Interviewer: The target is a GNAT family acetyltransferase from Halobacteria, possibly a single domain: MSKASGESVTVERASTEEDITRINEFFNSKAIKQELHRFTYRATLDRAFNRKDRRLFYVEDDGVLVGALMVWCESRVLDDEEAQIRLIAVSPDSRDRGIAAALCRRAEGFATEQNQDRISADVARDSPAVDFWTSIGYEIEYEWETDGGREMYRMIKPL

The starting design is an 89-residue minibinder: LEALVESALDIAAPYSPINGREPFRRLLESAGDGDEDEYLDVLIDELEEILEHLEWLGEQGVDDPEFRRARDAIRRALEEARRRRAARQ

Predicted structure:
Amino acid sequence: MSKASGESVTVERASTEEDITRINEFFNSKAIKQELHRFTYRATLDRAFNRKDRRLFYVEDDGVLVGALMVWCESRVLDDEEAQIRLIAVSPDSRDRGIAAALCRRAEGFATEQNQDRISADVARDSPAVDFWTSIGYEIEYEWETDGGREMYRMIKPL
Amino acid sequence: LEALVESALDIAAPYSPINGREPFRRLLESAGDGDEDEYLDVLIDELEEILEHLEWLGEQGVDDPEFRRARDAIRRALEEARRRRAARQ
């Protein structure tokens, strides 16, 4: 449960190649890879930076990147008028400062500007992150099992 | 390409990619439905996400022959998707 301090959090939009580099290094840091169970290829971020219907956001603390998010709108893998948060992470040392909520609020604002009716995230059923998503207004839309047997939720919020 | 992707997904299934197969089924069914560049860009995105997970598993020490075969199959599908995308430029 995070403390109420999110109003002091400034979310930046990636606008330069150096921003992409810093976000890529953040997602590929040991702690974040271990939390997300994945690498993040630079090409993934480059495509998001270069497309009008995707966005990269980040948060700094004293010049150090401590959180980042990638959001998509209008994709063949999404339902009509559905945006999706595809990546989000916050440095473990910066948890409970409202950073994740601030990142999500910015992504929701972008999705609204893109005329989306709703925004979703895919969340492992056994993840403690489910409580976070619920706390900021997401609800379970449906669940499925991956081919390897992992139980997942599609969590969704009306915009 | 679609048959190659479907075969790769079957081979990789035991390694529990985050995205599962349903998004791929919807995507592959949309092949030929217009903007081919956008289709290939999305297909590349989804294959990269699977490979990003498989590479992380490799970093964690997973190295049995079935895992290597799964990783190689996804790599081949991704390489082919990239090749087709590059050829359209």
């Amino acid at each position: 449960m995070s403390k109420a301090s999110g109003e002091s959090v400034t979310v930046e939009r990636a606008s330069t190649e150096e921003d992409i580099t810093r976000i890529n290094e953040f997602f590929n840091s040991k702690a974040i890879k271990q939390e997300l169970h994945r690498f993040t290829y630079r090409a993934t971020l480059d495509r998001a930076f270069n497309r009008k219907d995707r966005r990269l956001f980040y948060v700094e603390d004293d010049g150090v990147l401590v959180g980042a998010l990638m959001v998509w709108c209008e994709s063949r893998v999404l339902d009509d008028e559905e945006a999706q948060i595809r990546l989000i992470a916050v440095s473990p040392d910066s948890r409970d400062r409202g950073i994740a909520a601030a990142l999500c609020r910015r992504a929701e604002g972008f999705a609204t500007e893109q005329n989306q009716d709703r925004i979703s995230a895919d969340v492992a059923r056994d993840s403690p992150a489910v409580d976070f998503w619920t706390s900021i207004g997401y609800e379970i839309e449906y669940e499925w099992e991956t081919d390897g047997g992992r139980e997942m939720y599609r969590m969704i919020k009306p915009l | 390409l679609e048959a190659l992707v479907e075969s790769a997904l079957d081979i990789a299934a035991p390694y529990s990619p985050i995205n599962g197969r349903e998004p791929f089924r919807r995507l592959l069914e949309s092949a030929g439905d217009g903007d081919e560049d956008e289709y290939l860009d999305v297909l590349i995105d989804e294959l990269e996400e699977i490979l990003e997970h498989l590479e992380w598993l490799g970093e964690q020490g997973v190295d049995d022959p079935e895992f290597r075969r799964a990783r190689d199959a996804i790599r081949r599908a991704l390489e082919e998707a990239r090749r087709r995308r590059a050829a359209r430029q």

Where do they meet?

Designer: The binder's third helix lies along target residues H37, R38, F39 and Y41, and pairs acidic side chains with several target arginines. Its second helix meets the target's R76–D79 loop, while its first reaches target D147 and G148. All structures and binding effects here are computed, not measured.

Interviewer: With the starting design as the reference, what does P23I do?

Designer: Binder P23, in the second helix, has no lasting target contact. With isoleucine, predicted affinity increases, and this mutant becomes the reference. I23 rests against target V77, and the binder gains links to target D147 and R51 while losing some to R76. The added hydrophobic contact probably helps, as may removing a helical proline.

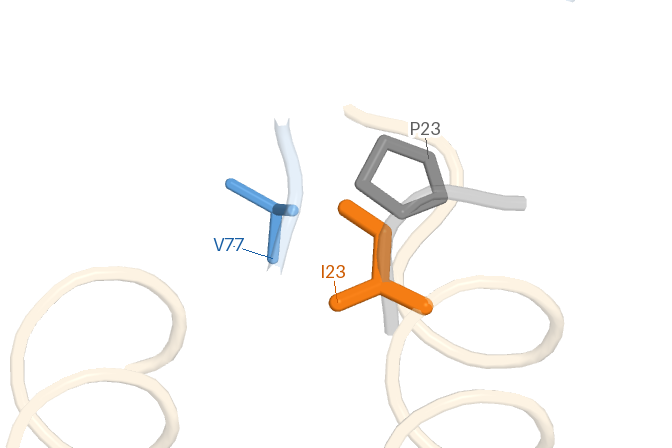
P23I beside target V77, with the old side chain gray, the new one orange and target residues blue. Dashes in these pictures mark polar contacts in a single prediction; only those that persist from model to model count as bonds in the text.

Interviewer: What about L51A?

Designer: Binder L51, in the third helix, lies against target Y41. Predicted affinity is essentially unchanged, so leucine stays. Alanine still reaches Y41, suggesting that the extra bulk is dispensable.

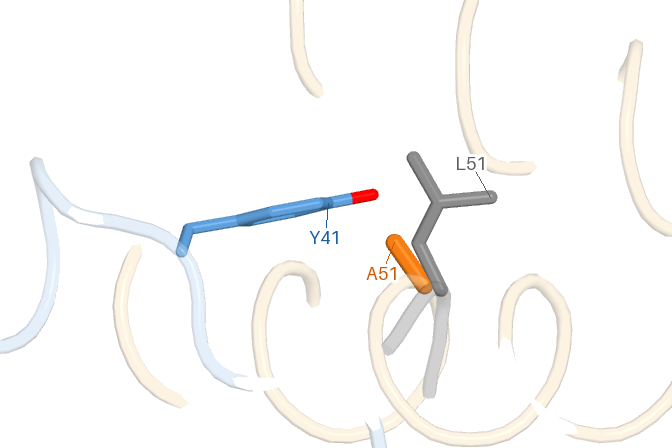
L51A beside target Y41.

Interviewer: And E52V, next door?

Designer: Binder E52 touches target R38 through Y41, with a salt bridge to R38, hydrogen bonds to T44 and the Y41 backbone, and a backbone-to-backbone bond with F39. The mutant is expected to bind about as well as the reference, which stands. Valine keeps the F39 bond and most of the packing, so the lost polar contacts may bring little net benefit.

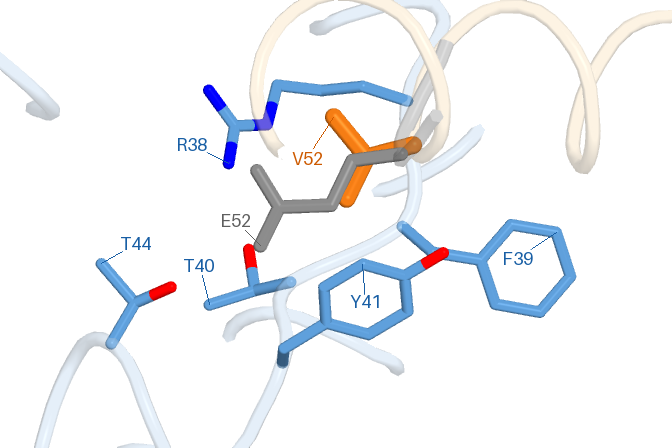
E52V with target R38, F39, T40, Y41 and T44.

Interviewer: How does D45Y fare?

Designer: Binder D45, also in the third helix, forms salt bridges with target R47 and R54 and touches W72. Predicted affinity holds level, and aspartate stays. Tyrosine lies against target T44, M70, W72 and R86, perhaps making up in packing what it loses in charge pairing.

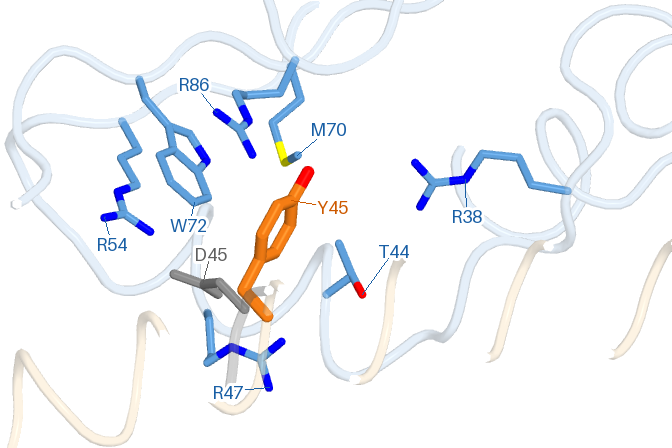
D45Y among target T44, R47, R54, M70, W72 and R86.

Interviewer: What happens with E52K?

Designer: This replacement reverses the charge of the glutamate paired with target R38. Predicted affinity decreases. Lysine keeps the bonds to target F39 and T44 but loses the salt bridge, and binder E38 and E49 lose theirs to target R51 and R86, respectively. A positive charge probably suits this arginine-rich surface poorly.

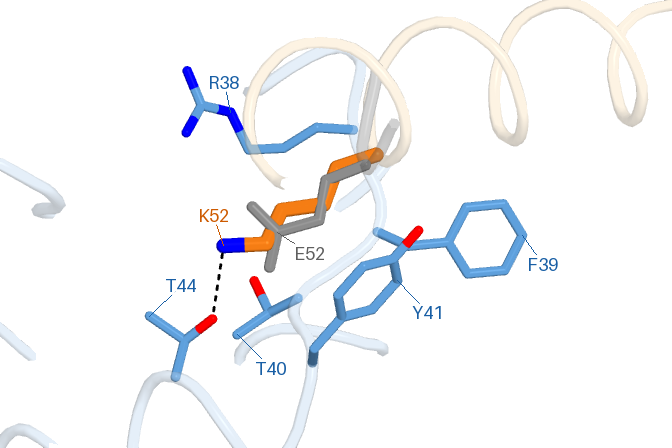
E52K with target R38, F39, T40, Y41 and T44.

Interviewer: And W56F, further along that helix?

Designer: Binder W56 contacts target K33, H37, R38 and F39, and hydrogen-bonds to the K33 backbone. Predicted affinity is similar, so tryptophan remains. Phenylalanine loses that bond but keeps the packing and adds target Q34, suggesting that a smaller aromatic ring suffices.

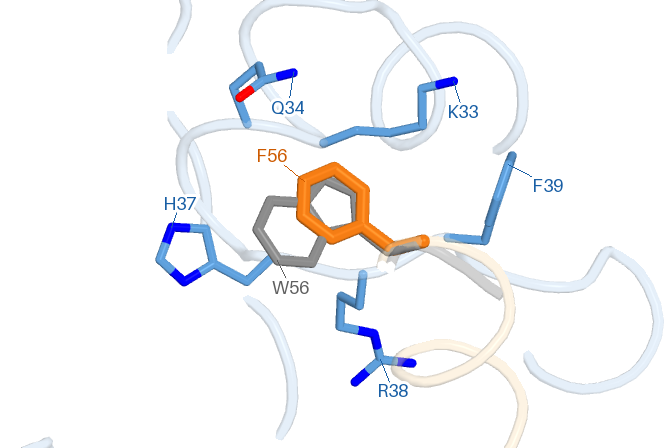
W56F with target K33, Q34, H37, R38 and F39.

Interviewer: What does I18H do?

Designer: Binder I18, in the loop after the first helix, shares a backbone hydrogen bond with target D147. This mutant is expected to be a weaker binder. Histidine keeps the same bond, so the contacts don't explain the drop.

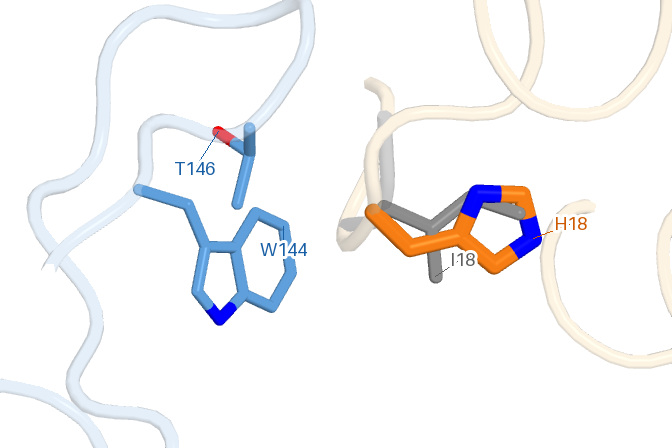
I18H near target W144 and T146.

Interviewer: How about E52G?

Designer: This removes the side chain that pairs with target R38 and lies along F39 to Y41. Predicted affinity is higher, and the reference now carries both P23I and E52G. Glycine keeps only the backbone bond to F39. Elsewhere, binder S30, D35 and E38 regain links to target R76, while binder E55 and W56 lose touch with F39. Perhaps glycine lets the backbones settle together without crowding, which valine and lysine would not, but the contacts leave the cause uncertain.

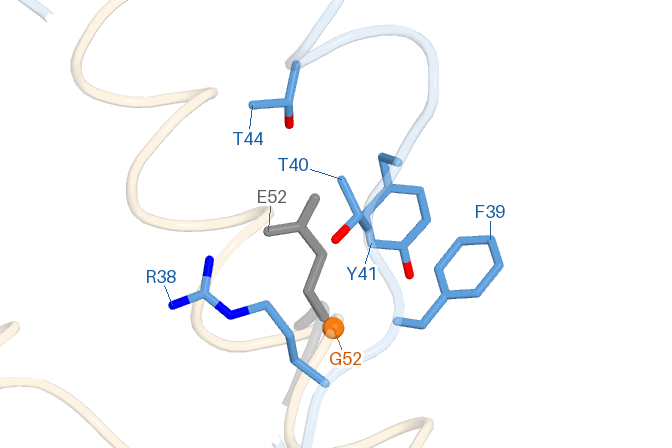
E52G with target R38, F39, T40, Y41 and T44.

Interviewer: Against that reference, what does S30F do?

Designer: Binder S30, in the second helix, touches and hydrogen-bonds to target R76. Predicted affinity barely moves, and serine stays. Phenylalanine leans on R76 without those bonds, while binder E38 switches its salt bridge from target R76 to R51. These arrangements seem roughly equivalent.

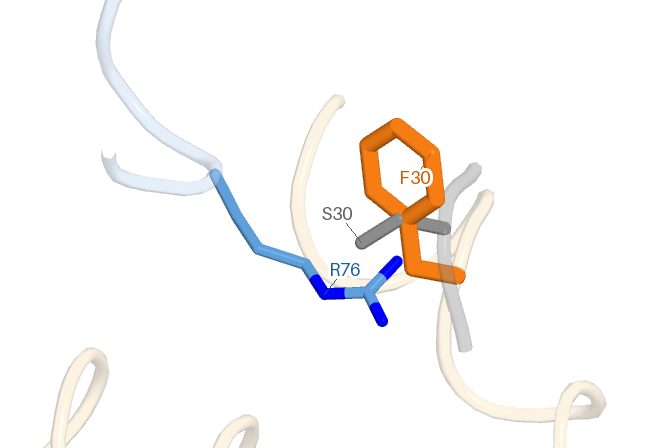
S30F beside target R76.

Interviewer: And I18L?

Designer: Binder I18 still has its backbone bond to target D147. The mutant is expected to be a comparable binder, so isoleucine remains. Leucine preserves the bond, as histidine does. Their different outcomes hint at a preference for an aliphatic side chain, though the two are compared with different references.

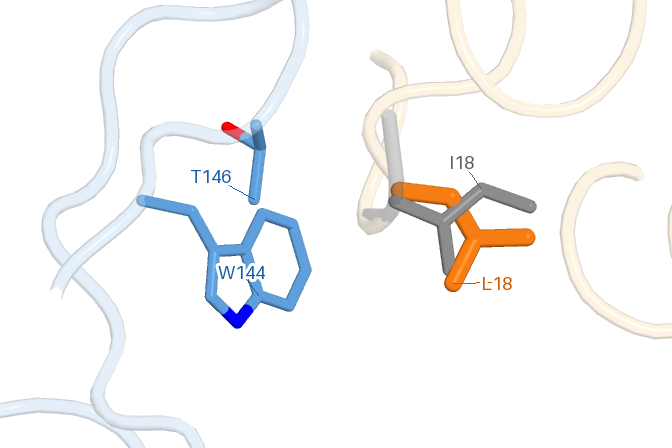
I18L near target W144 and T146.

Interviewer: What about W56F with G52 in place?

Designer: Here binder W56 touches target K33, H37 and R38 and bonds to the K33 backbone. Predicted affinity is again about the same, and the reference stands. Phenylalanine drops the bond and adds target Q34, supporting the idea that ring packing is enough.

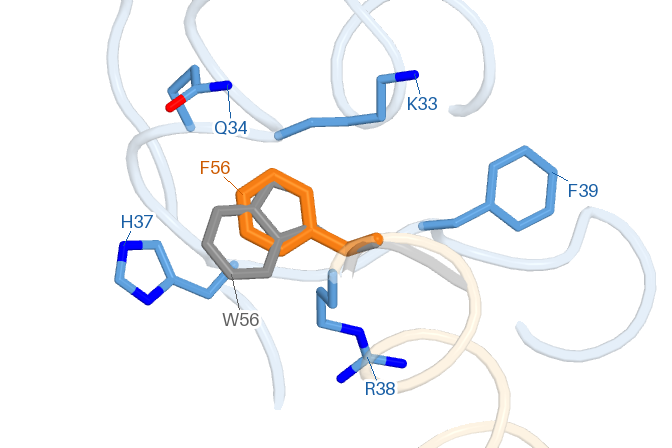
W56F in the G52 design, with target K33, Q34, H37, R38 and F39.

Interviewer: How does N19L fare?

Designer: Binder N19, a loop residue, rests against target W144. Predicted affinity is far lower. Leucine gives up that contact and makes a backbone bond to target D147, while binder I18 and G20 lose their bonds to D147 and binder A13 loses its bond to target G148. Asparagine readily adopts turn conformations that leucine disfavors, so it may hold the loop in the shape these bonds require.

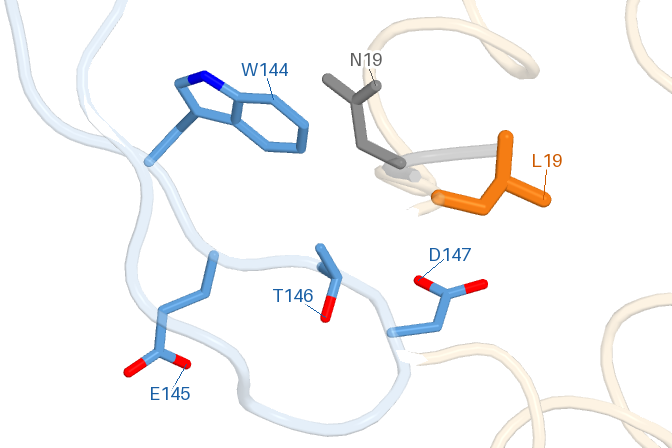
N19L with target W144, E145, T146 and D147.

Interviewer: And S16A, in the same loop?

Designer: Binder S16 only grazes target T146, D147 and G148. There is no appreciable change in predicted affinity, so serine stays. Alanine brushes the same residues, suggesting that the hydroxyl adds little.

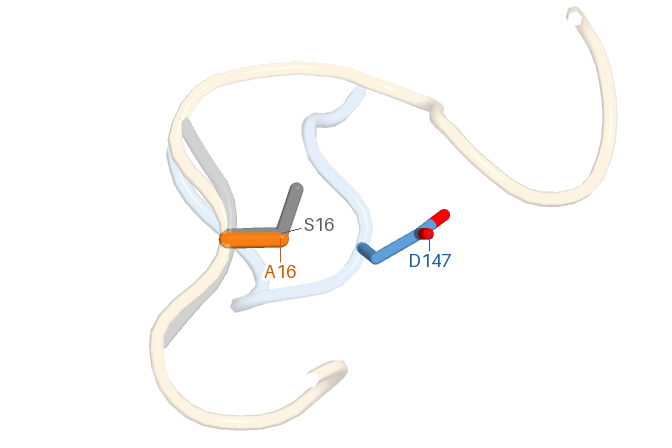
S16A near target D147.

Interviewer: What happens with R26E?

Designer: Binder R26, in the second helix, forms a salt bridge with target D79, touches V77 and bonds to its backbone. Predicted affinity stays about level, and arginine is kept. Glutamate makes no persistent target contact, so those interactions appear dispensable, perhaps because water competes for the polar groups.

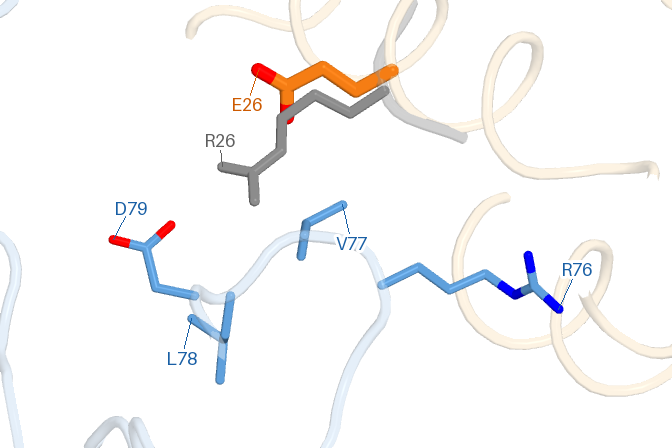
R26E with target R76, V77, L78 and D79.

Interviewer: What about E38A?

Designer: Binder E38, early in the third helix, lies against target R76 and pairs with its charge. The mutant is expected to bind similarly and is not carried forward. Alanine still touches R76, suggesting that the salt bridge contributes little overall.

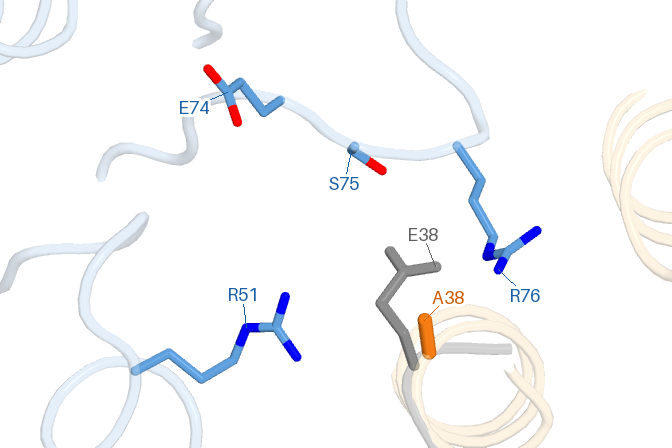
E38A with target R51, E74, S75 and R76.

Interviewer: And D33W?

Designer: Binder D33, in the loop before the third helix, has no stable contact with the target. Predicted affinity is much the same, so aspartate stays. Tryptophan only skims target R76, probably burying too little surface to matter.

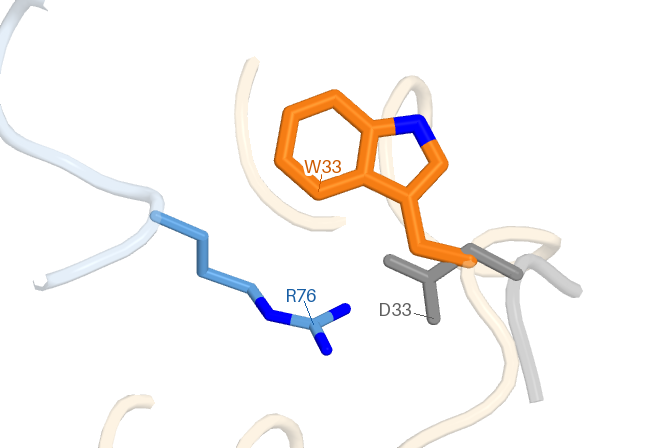
D33W near target R76.

Interviewer: Which design comes out best overall?

Designer: The one carrying P23I and E52G. Its predicted affinity is far higher than the starting design's, and its interface is modelled with confidence. Its sequence is: LEALVESALDIAAPYSPINGREIFRRLLESAGDGDEDEYLDVLIDELEEILGHLEWLGEQGVDDPEFRRARDAIRRALEEARRRRAARQ

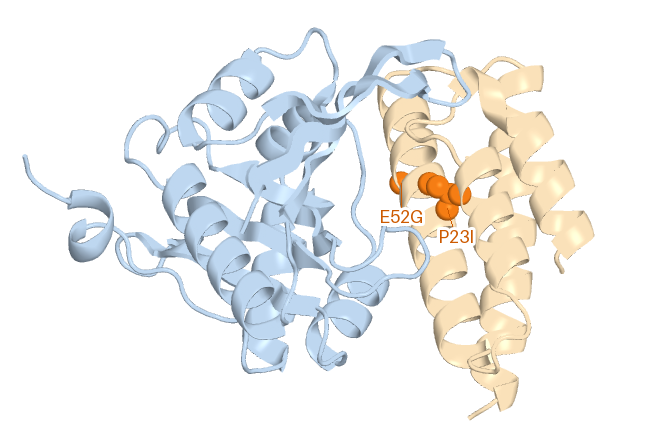
The whole final complex, with the target pale blue, the binder pale orange and the replacements P23I and E52G marked by orange spheres.

Interviewer: So what does this target want from a binder?

Designer: The predictions favor a hydrophobic side chain such as isoleucine at binder position 23, against target V77, and glycine at 52, where the backbone bonds to target F39. They also favor asparagine at 19 and an aliphatic residue at 18, in the binder loop that meets target W144 and D147. Either tryptophan or phenylalanine serves at 56, against target K33, H37 and R38.

Acidic binder residues D41, D45, E46, E48 and E49 face the target's arginines, although tyrosine can stand in at 45 and the others are untested. Binder positions 16, 26, 30, 33, 38 and 51 each tolerate the replacement tried, even where a salt bridge disappears. The predictions argue against lysine at 52, histidine at 18 and, above all, leucine at 19.